Researcher: The target is Replication protein A 70 kDa DNA-binding subunit from Striga asiatica.

Target sequence: MARFFGTLADVNRATQPFLTLRVVCILESNFELQSNNNIQILFHDEHGSRINAIIRSPSVGLYQDVFKLGKVYVIHNYNVEFNNQRINTTGNRWMLVLNSRTKIYSRAMETFHQH

Starting nanobody, numbered sequentially: QVQLVESGGGSVQAGGSLRLSCAASGTTDDIRKVGWFRQAPGKEREGVAALIPGLGDTYYADSVKGRFTVSLDNAKNTVYLQMNSLKPEDTALYYCAANTAHVVDDNPNGNYDYWGQGTQVTVSA

Predicted complex (target, then binder):
């Protein structure tokens, strides 16, 4: 069983399916006094469930022009962490951590709700 | 570095079949997507099929859907294009291409960073 596609409802530390997600917003942090630059992304799936994702150094450069607002991606081989952000508007206890091993596929010919 | 070598081209009458092969060598673990392109004399190069091994999915141009099938033999690092019900308008130089980028898409006309030399397919009426 090589490929397991799921939704955000399937995500936890034990279960990391291939996810089909749309980019809702992207926030880049650049702290000149610290070496902790990151990229944060808000995604939703086709059911409207939401999740935060974070990209931390040293992976930030790999992702500089990868994600575009409103576009749909298939994502797998990510990590999962507790969402301990002070303000969590997703309602999801988890967040995704994307790194250099994460596989990203663009759905150039489809968007959500085409079917 | 990735090297791609096509083979299996030739001449066939309309309605016939051919199977093209694309043998990959070098850093083949870097390959995220393989595409097949064709270029007829006087026309622009066009993508006809793509395979994304990580998703296990295949994608086709409308002009070849139902007639062409792309497949992968991981043991041989070889991608195939099975071409059935060939038409004279399928006559072209066929290229294999690979994409090693961090992000790949499902479009046969997407971006590719390695290319083969091509193999000629000629379909006679």
């Amino acid at each position: 069983m090589a490929r397991f596609f799921g939704t955000l409802a399937d995500v936890n530390r034990a279960t990391q399916p291939f996810l089909t997600l749309r980019v809702v917003c992207i926030l880049e942090s650049n702290f000149e006094l610290q070496s902790n630059n990151n990229i944060q992304i808000l995604f939703h799936d086709e059911h409207g469930s939401r999740i935060n994702a974070i990209i931390r150094s040293p992976s930030v450069g790999l992702y500089q022009d990868v994600f575009k607002l409103g576009k749909v991606y298939v994502i797998h081989n990510y990590n999962v962490e507790f969402n301990n952000q002070r303000i969590n508007t997703t309602g999801n206890r988890w967040m995704l951590v994307l790194n250099s091993r994460t596989k990203i596929y663009s759905r150039a010919m489809e968007t959500f709700h085409q079917h | 570095q990735v090297q791609l070598v096509e083979s299996g081209g030739g001449s066939v009458q309309a309605g016939g079949s051919l199977r093209l092969s694309c043998a990959a060598s070098g850093t083949t673990d870097d390959i995220r997507k393989v595409g097949w392109f064709r270029q007829a004399p006087g026309k622009e190069r066009e993508g006809v099929a793509a395979l994304i091994p990580g998703l296990g999915d295949t994608y086709y141009a409308d002009s070849v859907k139902g007639r062409f099938t792309v497949s992968l033999d991981n043991a041989k690092n070889t991608v195939y294009l099975q071409m059935n019900s060939l038409k004279p308008e399928d006559t072209a130089l066929y290229y294999c291409a690979a994409n090693t980028a961090h992000v790949v898409d499902d479009n046969p006309n997407g971006n590719y960073d390695y290319w083969g030399q091509g193999t000629q397919v000629t379909v006679s009426a």

Modeller: All structures and binding effects here are computed predictions, not measurements.

Researcher: The first step is H102I in the binder's CDR3, where histidine rests against target L62, Y63 and I104. Does it favour or disfavour binding?

Modeller: It is predicted to disfavour binding. Isoleucine meets target Y63, V66 and S100, the binder shifts, and binder R32 loses its hydrogen bond to the target backbone. The flat, polar ring probably seats the loop better.

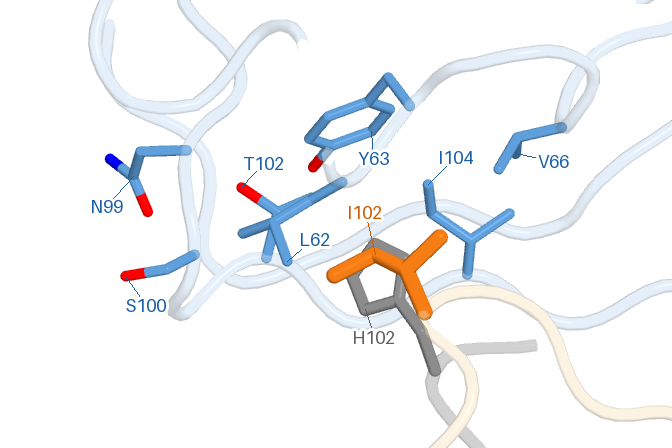
H102I near target L62, Y63, V66 and I104, with the old side chain gray, the new one orange and target residues blue. Each close-up shows one of several predicted models, with close polar atoms joined by dashes; a bond that most other predictions lack is treated as absent in the text.

Researcher: Next is P53L+G54L+G56A+V104G. In CDR2, the P53 and G54 backbones hydrogen-bond to target R3, which G56 grazes. In CDR3, V104 lies on target Y105 and pairs backbones with S106. Weaker or stronger than the current lead?

Modeller: Much weaker, most likely, and no reliable pose emerges. Proline and glycine shape turns, so CDR2 may be distorted, but no single replacement can be blamed.

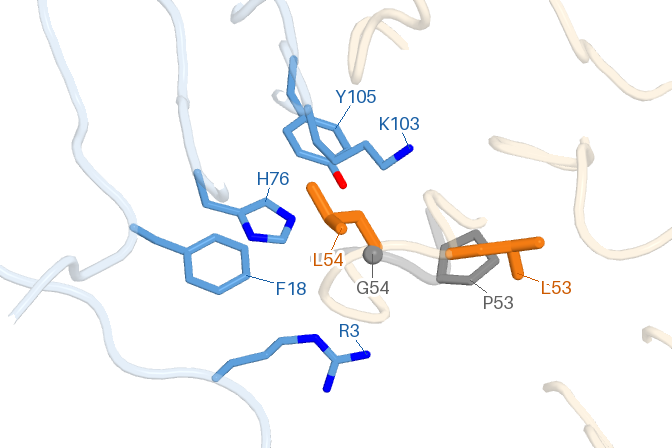
P53L and G54L, overlaid on the earlier pose, near target R3, F18 and Y105.

Researcher: In CDR1, R32 hydrogen-bonds to the backbone of target I104. What does R32Q do to binding?

Modeller: Decline, as modelled. Glutamine only brushes target K103 and Y105, and seems too short to make arginine's bond.

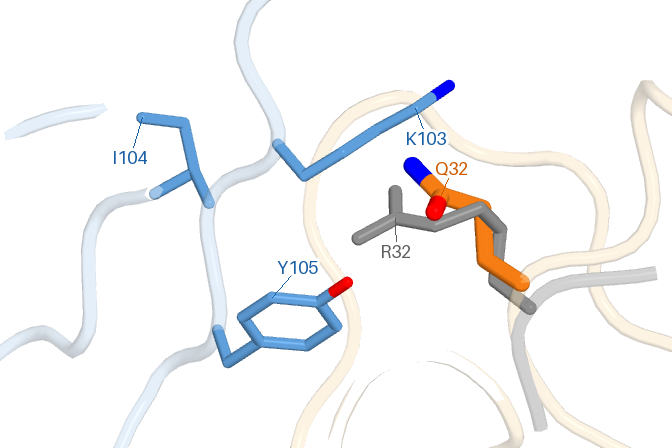
R32Q beside target K103, I104 and Y105.

Researcher: I52 in CDR2 leans on target Y105. Does I52L favour binding or disfavour it?

Modeller: It is predicted to favour binding, and joins the current lead. Leucine keeps that contact, and its different branching may fit the ring better. Binder V104 gains a backbone bond with target I104, but that also appears in weaker variants.

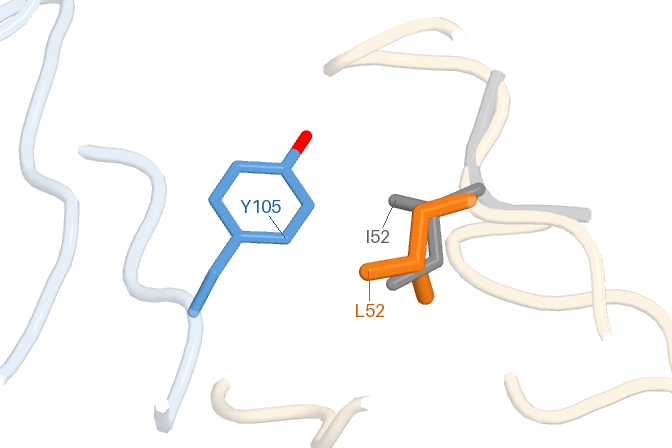
I52L beside target Y105.

Researcher: V103 in CDR3 sits against target V66 and I104. Would V103Y bind weaker or stronger?

Modeller: Much weaker, the prediction says. Tyrosine additionally reaches target Y73 and S106, and binder H102 gains hydrogen bonds, so the contacts don't explain the loss. This hydrophobic spot may simply suit a small side chain.

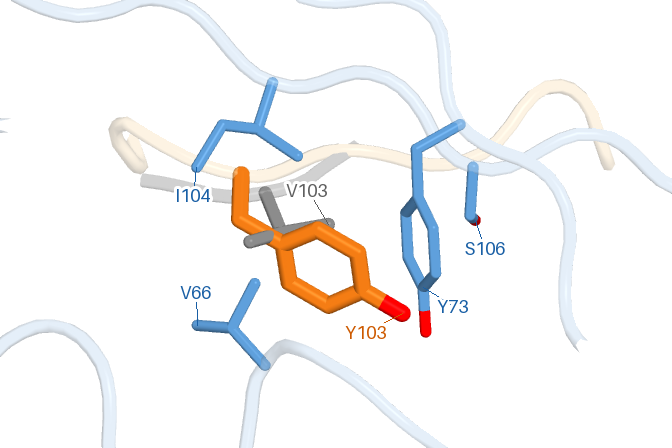
V103Y among target V66, Y73, I104 and S106.

Researcher: In the current lead, CDR3's D106 touches target M109 and hydrogen-bonds to its backbone, close to the like-charged E110. What is the consequence of D106V?

Modeller: A steep predicted decline. Valine makes only a backbone pairing with target S106. Losing a side chain that accepts hydrogen bonds probably outweighs any relief from repulsion.

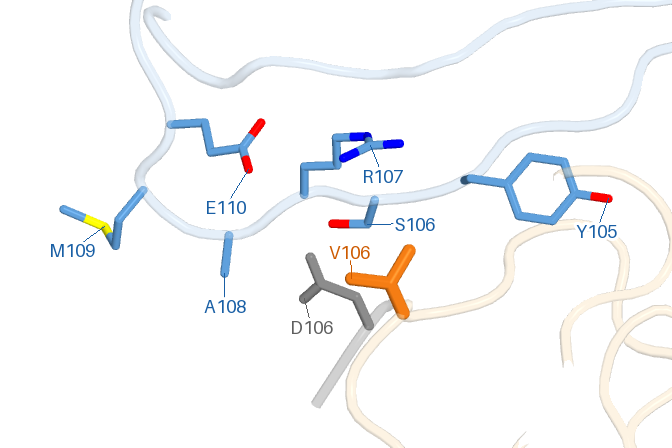
D106V beside target S106, M109 and E110.

Researcher: G56 in CDR2 scarcely reaches target R3. How does G56W affect binding?

Modeller: Unfavourably, in the model. Tryptophan lies against that arginine, but binder G54 loses its bond to it. The bulk may disturb the turn.

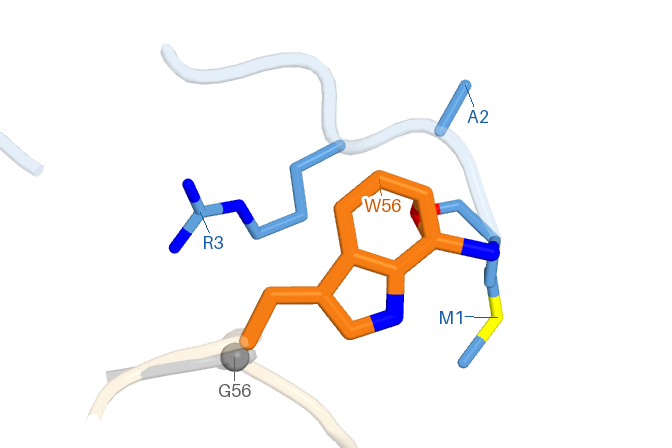
G56W near target M1, A2 and R3.

Researcher: D57 in CDR2 forms a salt bridge with target R107. Is D57E weaker or stronger?

Modeller: Stronger, by prediction, so the current lead now carries I52L+D57E. The bridge persists, perhaps more comfortably with the longer side chain. Binder D106 gains a backbone pairing with target S106, while binder V104 loses its pairing with target I104.

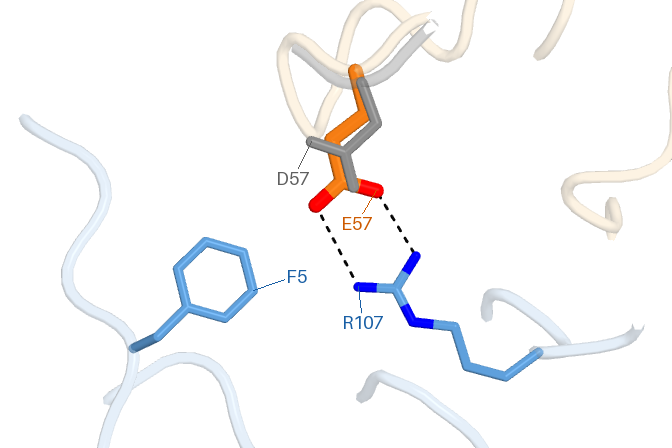
D57E near target F5 and R107.

Researcher: Now P53Y+H102I+V104W+N107F. Binder P53 bonds to target R3, H102 touches target L62 and Y63, V104 engages target Y105 and S106, and CDR3's N107 touches target M109. What follows for binding?

Modeller: A large computed decline, without a trustworthy pose. H102I is unfavourable alone, and three new aromatics may crowd the interface, but their shares are unknown.

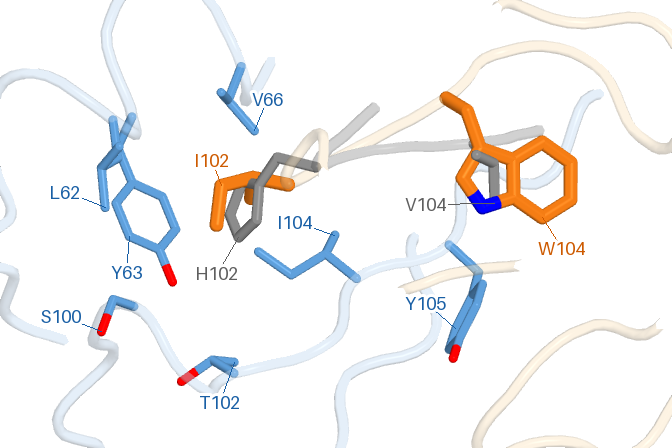
H102I and V104W near target L62, Y63, I104 and Y105.

Researcher: Consider R32K+Y59H+V103T+D105I. Binder R32 now lies along target K103 and Y105, hydrogen-bonding to Y105 and the I104 backbone. CDR2's Y59 bonds to target R107, V103 touches target V66 and I104, and CDR3's D105 touches target S106 and A108. Favourable or unfavourable?

Modeller: Strongly unfavourable, as predicted. The binder cannot be placed with confidence, so there are no contacts to explain it.

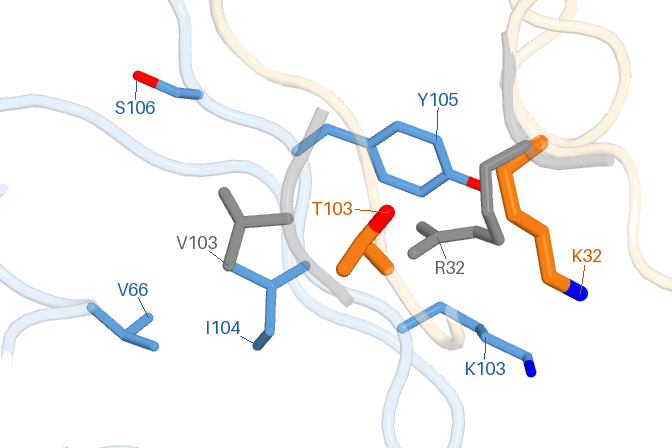
R32K and V103T, overlaid on the earlier pose, near target V66, K103, I104 and Y105.

Researcher: Would R32I, changing the arginine that bonds to target I104 and Y105, bind weaker or stronger?

Modeller: Weaker is the expectation. Isoleucine still covers target K103 and Y105, but its side chain cannot hydrogen-bond. New bonds from binder H102 and V104 to the target backbone apparently don't compensate.

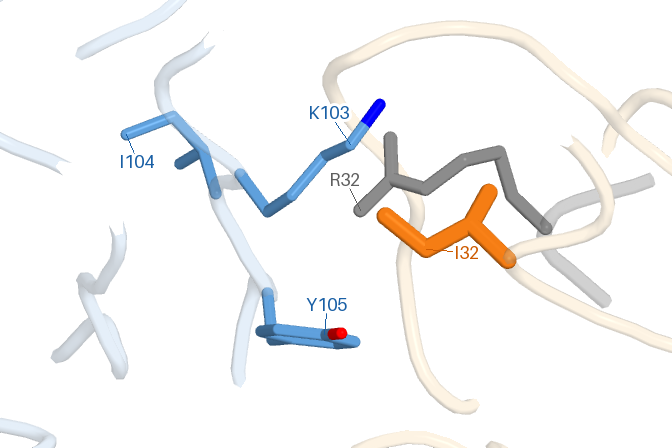
R32I beside target K103, I104 and Y105.

Researcher: And R32Y, at that same contact with target K103, I104 and Y105?

Modeller: Decline, predicted to be large. Tyrosine keeps only target K103, probably giving up too much by losing both the hydrogen bonds and the Y105 contact.

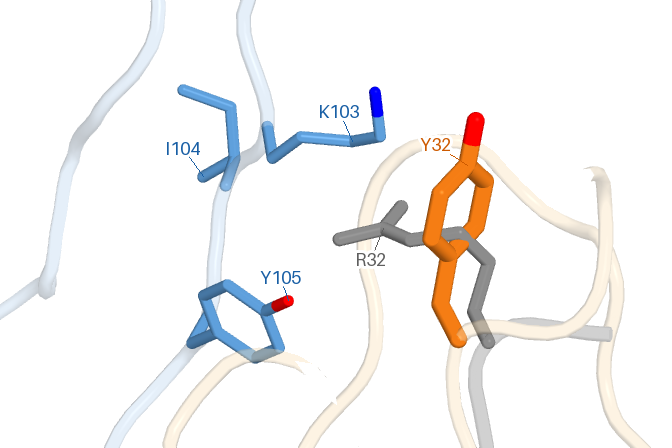
R32Y beside target K103, I104 and Y105.

Researcher: Binder D106 now pairs backbones with target S106, touches R107 and M109, and bonds to the A108 and M109 backbones. Does D106W favour or disfavour binding?

Modeller: It is modelled to disfavour binding strongly. Tryptophan keeps the pairing and touches target V74, R107 and A108, but loses the other hydrogen bonds. As with valine, hydrophobic character seems a poor substitute for the carboxylate.

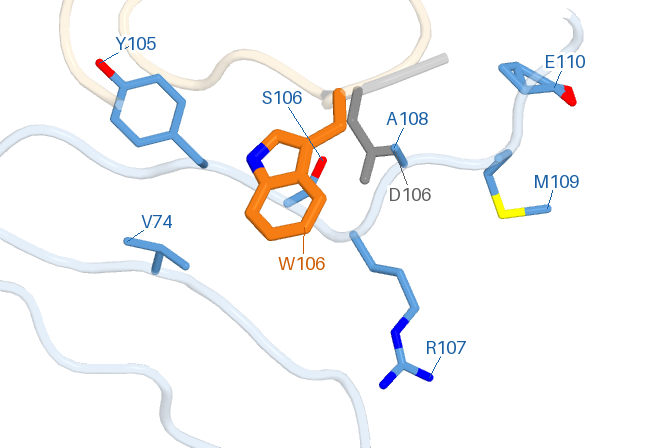
D106W near target V74, R107, A108 and M109.

Researcher: Next is R32P+L55F+Y59F+V103W. Binder R32 engages target K103 through Y105, CDR2's L55 touches target F18 and Y105, Y59 bonds to target R107, and V103 meets target V66 and I104. Weaker or stronger?

Modeller: Far weaker, most likely, with a shifted pose. P32 loses arginine's bonds, F55 leaves target F18, F59 has no lasting contact, and W103 extends to target D65 and S106. Bulk at binder 103 may contribute, echoing V103Y, but nothing isolates it here.

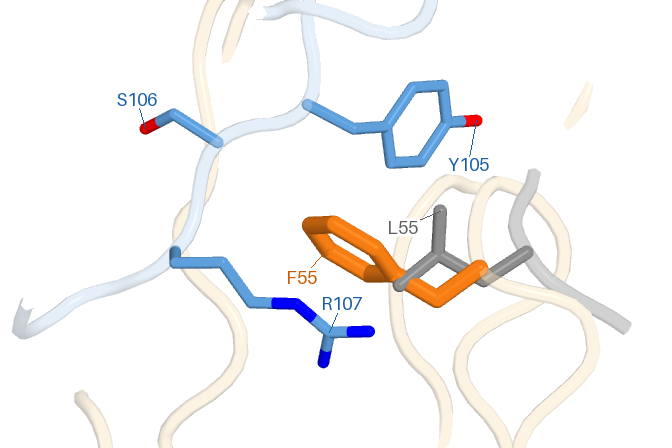
L55F near target Y105, S106 and R107, with the old binder overlaid on the new pose.

Researcher: What does R32Q do in the current lead, where arginine bonds to both target I104 and Y105?

Modeller: Again a predicted decline. Glutamine just skims target K103 and Y105, so polarity without reach appears insufficient.

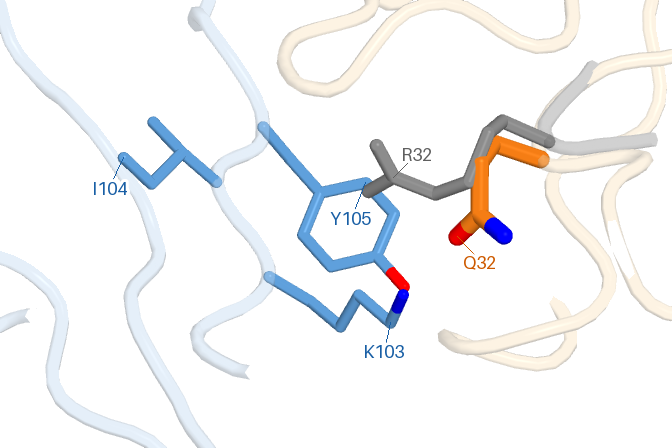
R32Q near target K103, I104 and Y105.

Researcher: Take R32I+Y59V+V104T+N107T. Binder R32 engages target K103 through Y105, Y59 bonds to target R107, V104 meets target Y105 and S106, and N107 touches target M109. Does this favour or disfavour binding?

Modeller: It is predicted to favour binding, and all four enter the current lead. I32 covers target K103 and Y105, V59 has no stable contact, and T107 grazes target A108. T104 stays on target Y105, pairs backbones with I104 and S106, and adds another bond to S106. Binder H102 bonds to the target L62 and I104 backbones.

Since R32I alone is unfavourable despite similar backbone pairing, the other replacements presumably offset it. T104 is a plausible contributor, though it is never tested alone.

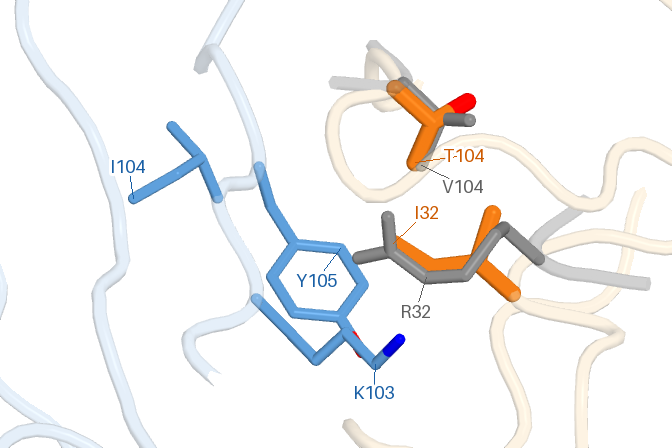
V104T and R32I along target K103, I104 and Y105.

Researcher: Now P53T+G54P+G56Y+T104D. Binder P53 and G54 bond to target R3, G56 grazes it, and T104 lies on target Y105 while bonding to I104 and S106. Weaker or stronger?

Modeller: Weaker, by prediction. T53 brushes target Y105, P54 meets target F18, H76 and Y105, and Y56 makes no lasting contact. D104 keeps both backbone pairings but loses target Y105 and the extra S106 bond. Those losses, or the missing bonds to target R3, could be responsible.

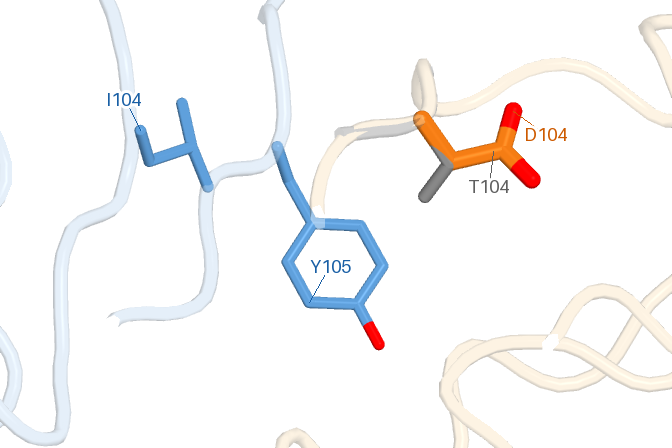
T104D beside target I104 and Y105.

Researcher: Which design comes out best overall?

Modeller: The one carrying R32I+I52L+D57E+Y59V+V104T+N107T. It has a confidently modelled interface and is predicted to bind far better than the start.

Its sequence: QVQLVESGGGSVQAGGSLRLSCAASGTTDDIIKVGWFRQAPGKEREGVAALLPGLGETVYADSVKGRFTVSLDNAKNTVYLQMNSLKPEDTALYYCAANTAHVTDDTPNGNYDYWGQGTQVTVSA

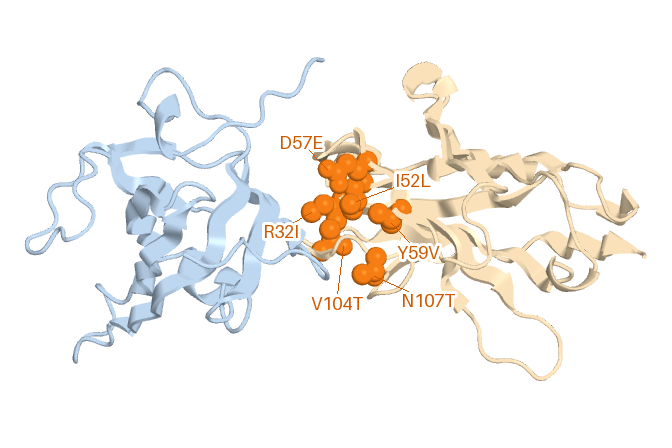
The whole final complex, with the target pale blue, the binder pale orange and side chains that differ from the start as orange spheres.

Researcher: What does this target want from a binder?

Modeller: The predictions favour a CDR3 that pairs backbones with the target strand at I104 and S106, through binder H102, T104 and D106. They prefer histidine at 102 against the target's helical L62 and Y63, compact valine at 103 against target V66 and I104, and aspartate at 106, which bonds to target R107 and the A108 backbone.

Around target Y105, the best design places binder I32, L52, L55 and T104, with L55 also reaching target F5, F18 and V74. Glutamate at binder 57 is preferred for target R107, and binder P53 and G54 hold target R3 through their backbones. At binder 32, arginine beats every single replacement tried, and isoleucine succeeds only in combination.

The predictions argue against large aromatics at binder 32, 56, 103 and 106, against a hydrophobic residue at 106 and, less certainly, against rebuilding the CDR2 turn. Extra contacts alone are no guarantee of better predicted binding.